The target is a bacterial pseudouridylate synthase.

Target sequence: MTIDYLHPQEEFLRTLDIKTLLPQQPPFVMVGKLTFFDARKAITETLVSAENIFTNAGTFSASGLIENIAQTCAVRIGYVNQYVLQRGIQIGFIGAIRNLDIYRLAKVGERITTIVEVMEEVFGMTLAKAQVVCDEEVLVTAEMKIAVKEEERK

Starting minibinder sequence: VRLRLYLDKKGRPRFLSVAELPAADGESKYIYVLLMVLLDPEKYPDGEPEVLAMIMALVDKNGKVKVYMQSVAPSYKKDPKDVVREALAQ

In silico complex, binder last:
Amino acid sequence: MTIDYLHPQEEFLRTLDIKTLLPQQPPFVMVGKLTFFDARKAITETLVSAENIFTNAGTFSASGLIENIAQTCAVRIGYVNQYVLQRGIQIGFIGAIRNLDIYRLAKVGERITTIVEVMEEVFGMTLAKAQVVCDEEVLVTAEMKIAVKEEERK
Amino acid sequence: VRLRLYLDKKGRPRFLSVAELPAADGESKYIYVLLMVLLDPEKYPDGEPEVLAMIMALVDKNGKVKVYMQSVAPSYKKDPKDVVREALAQ
């Protein structure tokens, strides 16, 4: 069975261990599964857990939602590095957040879908538009600049 | 999660977000720290918030910090372990 890593099927993506696509390790992982990838876009699906570091009294915090967006961007970079370029993990960090609107927070038991779309890539900087959705309700919209630190693993 | 707004020494607003999770040993805790400078869009319409620090760490019962992941802005020039300790003191 041949997999087109540039246009992967959702079934293939869901088999991937998200922790292999990120520099973060538990308990700092804020994304569940990669469900879509292409040249500009990635989508993750995450079940909000009571045991999450960002969950307090049944509610997933604003900082958790921000980190979920950032890690969705990082997962896309990690997928490209591992399956397209066959390189090591790169470390990304949030350089800036703008136009952040949080319409409501996610609650324990909700499954959030996070959609990131790359708008511009220049000199190790990625500008992405993002939204977080639950059951067709938009929870968050934002624009995020992600800087990538040059670091290689063998 | 603890959220705080305060002014820095130059009067600029800082947003501090601290999340904590007890570790399995019952004595240590995992810490996430996000520190940003906020800008009033009416005063600085072309300005953007700046992330000064993002740190993921473990702190033991004695206050010893082990950093797992960090991003500290060049302009901020703070030791990540001190950022964690200061966040916990507030």

All structures and binding effects described here were predicted by computation, not measured.

## Variant 1: Y30M

The starting design served as the first reference. Its Y30, on strand 3, lay against target loop residues P27 and F28. With Y30M, the modelled interface deteriorated sharply, and the binder could no longer be placed with confidence. A flexible methionine probably could not replace a flat ring against proline and phenylalanine.

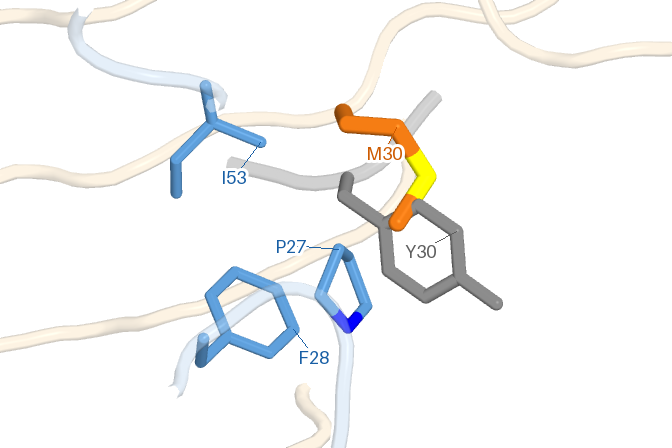
Binder substitution Y30M, with the old side chain gray, the new one orange, and target residues P27, F28 and I53 blue. In every panel, a dashed line is a polar contact in that particular model; a bond that most other predictions lack is treated as absent in the text.

## Variant 2: A19I and A57K

A19I enlarged a strand 2 alanine that nestled against target I53 and F54, while A57K replaced a strand 4 alanine that grazed target F28. The modelled interface deteriorated severely, leaving no reliable pose. Crowding by isoleucine or a charge near the target's F28 could have been responsible.

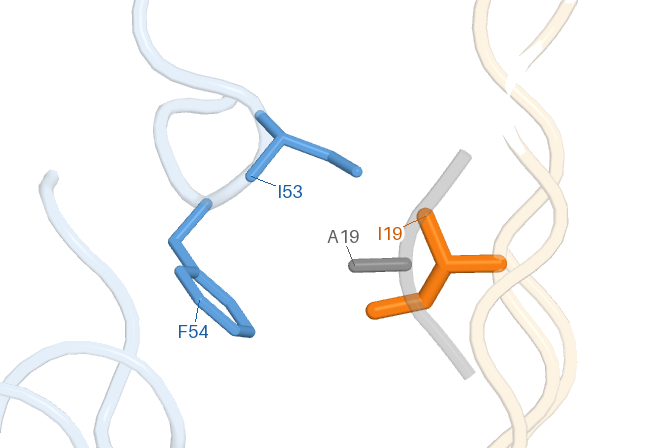
Binder substitution A19I, overlaid on the reference pose, beside target I53 and F54.

## Variant 3: M36W

On binder strand 3, M36 made only glancing contact with target I97. Under M36W, the modelled interface deteriorated. The tryptophan found no lasting contact with the target, suggesting that its rigid bulk fitted this spot poorly.

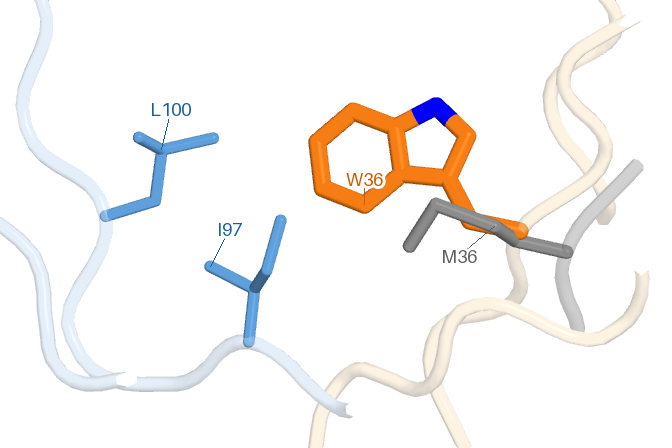
Binder substitution M36W with target I97 and L100.

## Variant 4: Y32F and M56F

Y32F removed the hydroxyl from a strand 3 tyrosine that touched target F54 and E67 and hydrogen-bonded to the latter. M56F replaced a strand 4 methionine resting on target Q24 and F28. Together they made the modelled interface deteriorate greatly, and no dependable pose emerged. The lost hydrogen bond, the stiffer ring at binder position 56, or both may have been the cause.

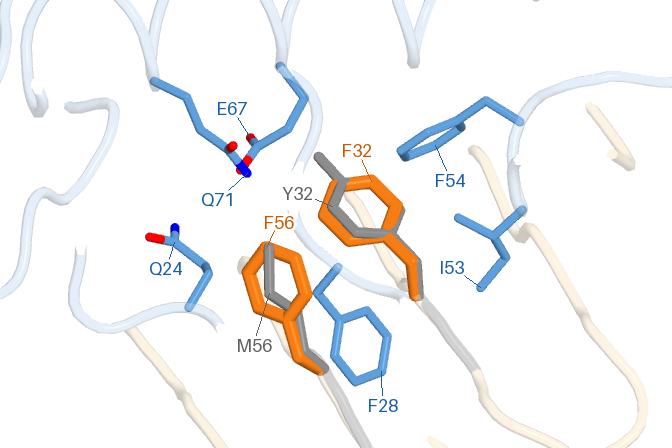
Binder substitutions Y32F and M56F among target Q24, F28, F54 and E67.

## Variant 5: A19G

A19G removed the binder methyl group that met target I53 and F54. The modelled interface deteriorated. Glycine only brushed those residues, although binder Y32 gained contact with target F28. The methyl probably supplied useful hydrophobic packing, and glycine may also have loosened the strand.

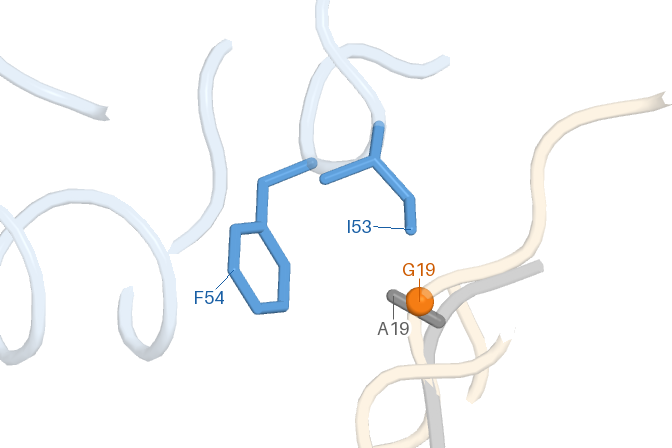
Binder substitution A19G next to target I53 and F54.

## Variant 6: A19Y

A19Y put a large aromatic ring where the same alanine faced target I53 and F54. Here the modelled interface deteriorated steeply, and the binder's placement became uncertain. Taken with the glycine result, this suggested a space that suited a methyl group but could not hold a ring.

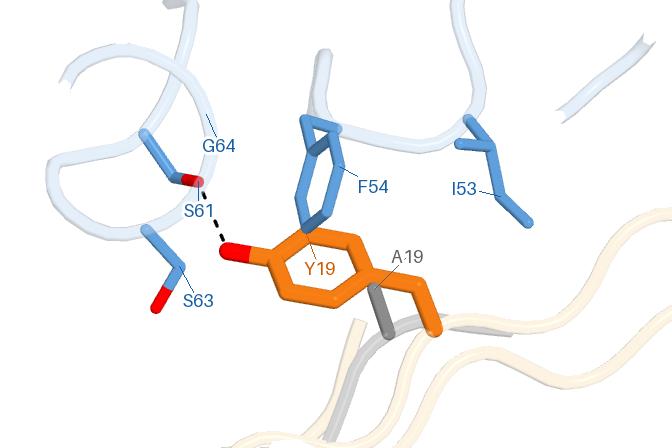
Binder substitution A19Y with target I53, F54, S61 and S63.

## Variant 7: V1L and M56L

V1L lengthened the binder's N-terminal valine, which sat against target F54 and S61, and M56L introduced a branch where methionine met target Q24 and F28. A large deterioration of the modelled interface followed, with no trustworthy pose. Both substitutions preserved hydrophobicity, so shape was the likelier problem, though neither could be blamed individually.

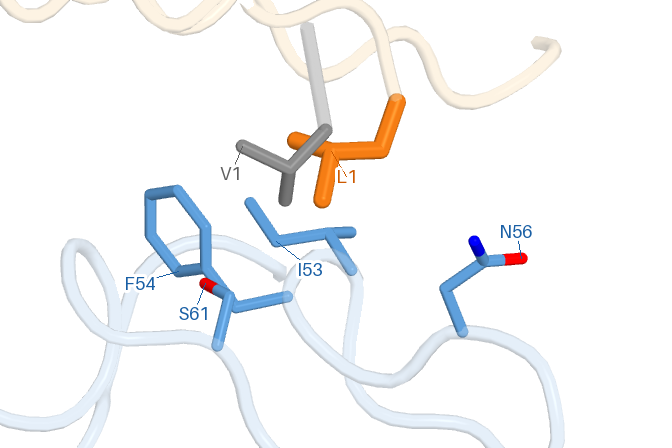
Binder substitution V1L near target I53, F54, N56 and S61.

## Variant 8: A57E

A57E placed an acid on strand 4, where alanine had lightly touched target F28. The modelled interface deteriorated drastically, and no confident arrangement remained to inspect. Both variants carrying a long, charged residue here fared badly, perhaps because such a side chain was hard to accommodate beside the target's hydrophobic ring.

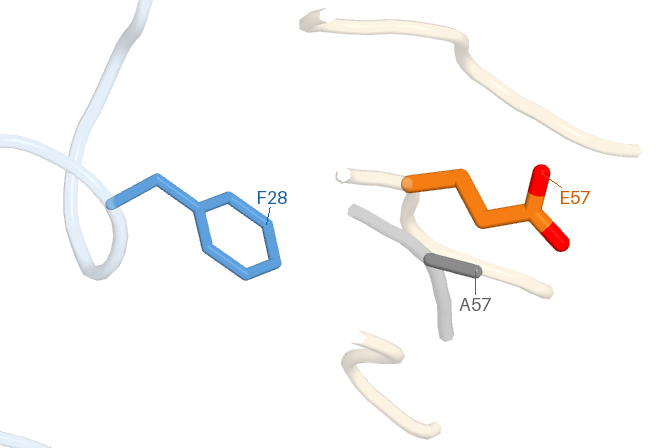
Binder substitution A57E beside target F28.

## Variant 9: V1Y

V1Y exchanged the binder's terminal loop valine, in contact with target F54 and S61, for tyrosine. The result was a deterioration of the modelled interface. Tyrosine still reached target S61 but lost F54, so compact valine seemed the better match for that ring.

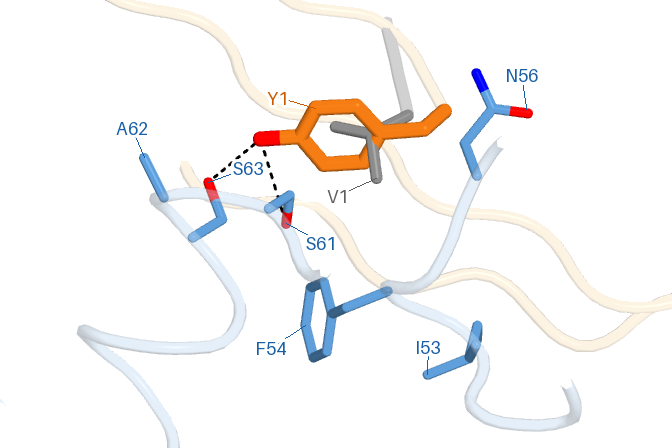
Binder substitution V1Y with target F54, N56, S61 and their neighbours.

## Variant 10: M54H and Q70A

M54H on strand 4 and Q70A on strand 5 replaced binder residues that had no consistent contact with the target. The modelled interface improved, and this variant became the reference.

Binder H54 hydrogen-bonded to target E67 and to the backbone of target I94, while lying against F93 and I94. Binder A70 merely skimmed target F93. Histidine combines a flat ring with nitrogens that donate or accept hydrogen bonds, which plausibly suited this partly polar patch, but its effect was not separated from that of Q70A.

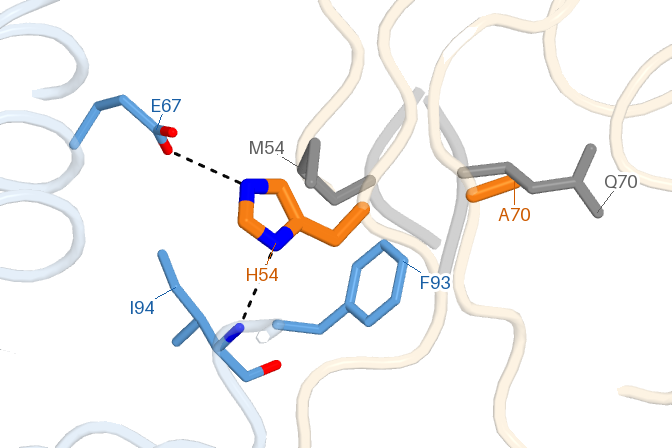
Binder substitutions M54H and Q70A with target E67, F93 and I94.

## Variant 11: L3E

L3E introduced a carboxylate on strand 1, where leucine had scarcely reached target S63. The modelled interface improved, and the substitution joined M54H and Q70A in the reference.

Binder E3 formed hydrogen bonds with target S61 and S63, including the backbone of S63. These residues lay at the start of a helix, where serine hydroxyls and free backbone amides probably suited an acceptor better than a hydrocarbon.

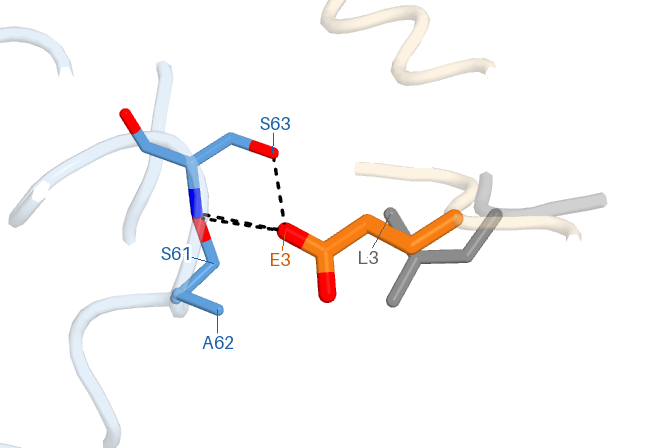
Binder substitution L3E beside target S61, A62 and S63.

## Variant 12: H54Y and M69F

H54Y replaced the histidine that bridged target E67 and the I94 backbone. M69F replaced a strand 5 methionine touching target P23, Q24 and F93. Relative to the reference, the modelled interface deteriorated.

Binder Y54 kept the hydrogen bond to target E67 and packed against E67, F93 and I94, but lost the backbone bond. Binder F69 traded target P23 for I91, and binder E3 gained contact with target A62. The missing backbone bond was a plausible cause, although the altered packing could also have mattered.

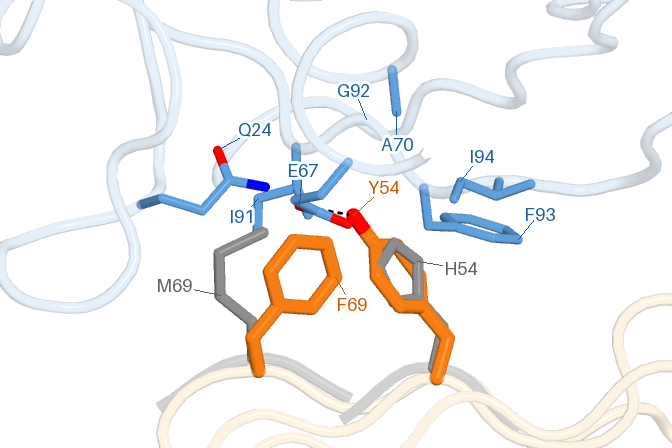
Binder substitutions H54Y and M69F among target Q24, E67, I91, F93 and I94.

## Variant 13: Y68L

Y68L removed a strand 5 ring that leaned on target F28. The modelled interface was essentially unchanged, and the reference kept its tyrosine. Leucine hardly touched target F28, implying that close packing from this position contributed little.

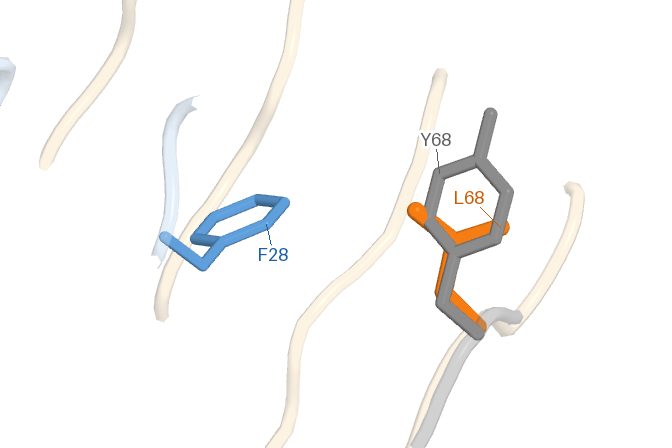
Binder substitution Y68L next to target F28.

## Variant 14: L21K and A70G

L21K altered a strand 2 leucine lying on target P27 and I53, and A70G trimmed the alanine that skimmed target F93. The modelled interface held about level, so neither substitution was carried forward.

Binder K21 retained the leucine's contacts, probably through its hydrocarbon stem, and hydrogen-bonded to the backbone of target E51. Binder G70 still grazed target F93, while binder E3 and F15 picked up target A62 and S63, respectively. The added contacts did not explain the neutral result.

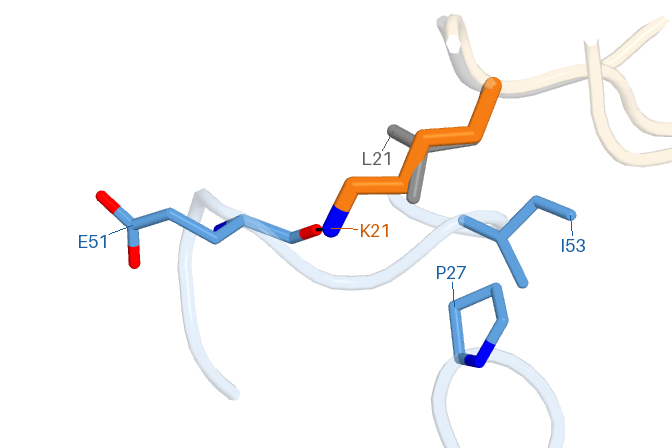
Binder substitution L21K with target P27, E51 and I53.

## Variant 15: M69Q

M69Q put an amide in place of the methionine that contacted target P23, Q24 and F93. Little changed in the quality of the modelled interface, and the reference stood.

Binder Q69 exchanged that packing for a hydrogen bond to target Q24. Binder H54 lost its contact with target F93 and its bond to the I94 backbone, while binder E3 gained target A62. Gains and losses may have cancelled, and the backbone bond was apparently not indispensable.

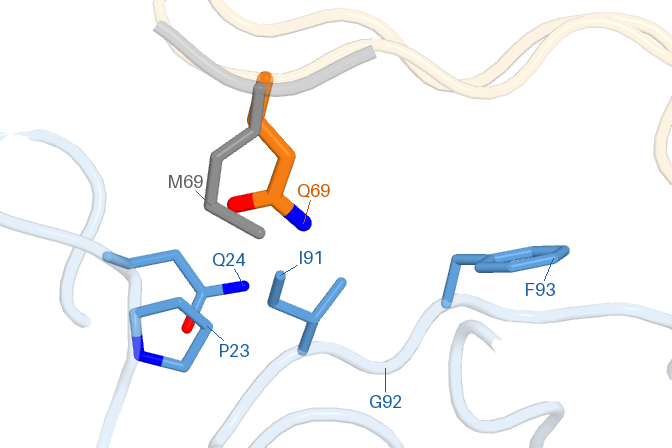
Binder substitution M69Q near target P23, Q24 and F93.

## Variant 16: P49W

P49W replaced a strand 4 proline that rested against target I97. The modelled interface improved, and the substitution was kept.

Binder W49 made a backbone-to-backbone hydrogen bond with target I97, as did binder G47 with target N99. Binder D46 also met target N99, and binder E3 met target A62. Proline has no amide hydrogen to donate, so its removal probably let the binder pair further along the target's strand. Whether tryptophan itself mattered remained untested.

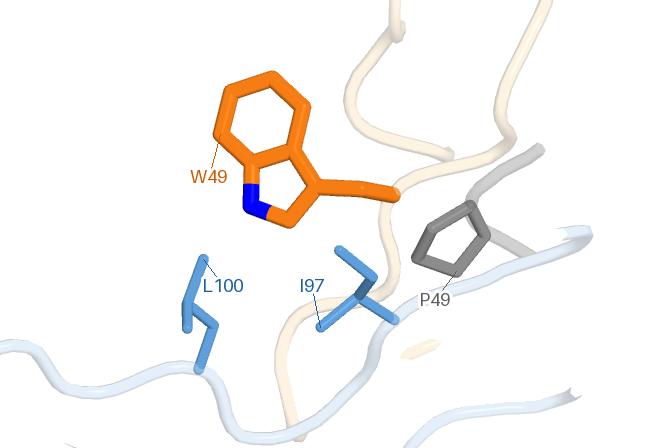
Binder substitution P49W beside target I97 and L100.

## What the predictions favored

Variant 16 was the best design overall, carrying L3E, P49W, M54H and Q70A. Its interface was confidently modelled and greatly improved over the start.

Final sequence: VRERLYLDKKGRPRFLSVAELPAADGESKYIYVLLMVLLDPEKYPDGEWEVLAHIMALVDKNGKVKVYMASVAPSYKKDPKDVVREALAQ

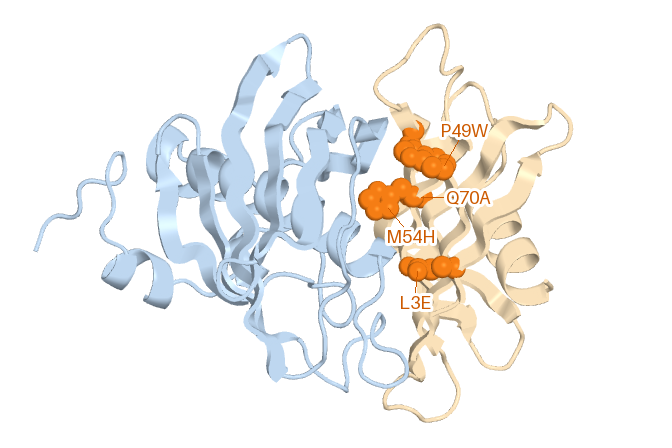
The final complex, with the target pale blue, the binder pale orange, and side chains that differ from the start as orange spheres.

Against the target's hydrophobic loop residues P27, F28, I53 and F54, the predictions favored closely fitted binder side chains: tyrosine at 30, alanine at 19 and 57, and valine at 1. Binder Y32 and M56 also sat here, but were changed only alongside other residues.

Around this patch, they favored hydrogen-bonding partners: glutamate at binder position 3 for target S61 and S63, histidine at 54 (tested with Q70A) for target E67 and I94, and a free backbone amide at 49 for target I97. Binder positions 21, 68, 69 and 70 tolerated some variation.

The predictions disfavored bulky rings at binder positions 1, 19 and 36, glycine at 19, methionine at 30, a long charged side chain at 57, and proline where the binder's backbone paired with the target's.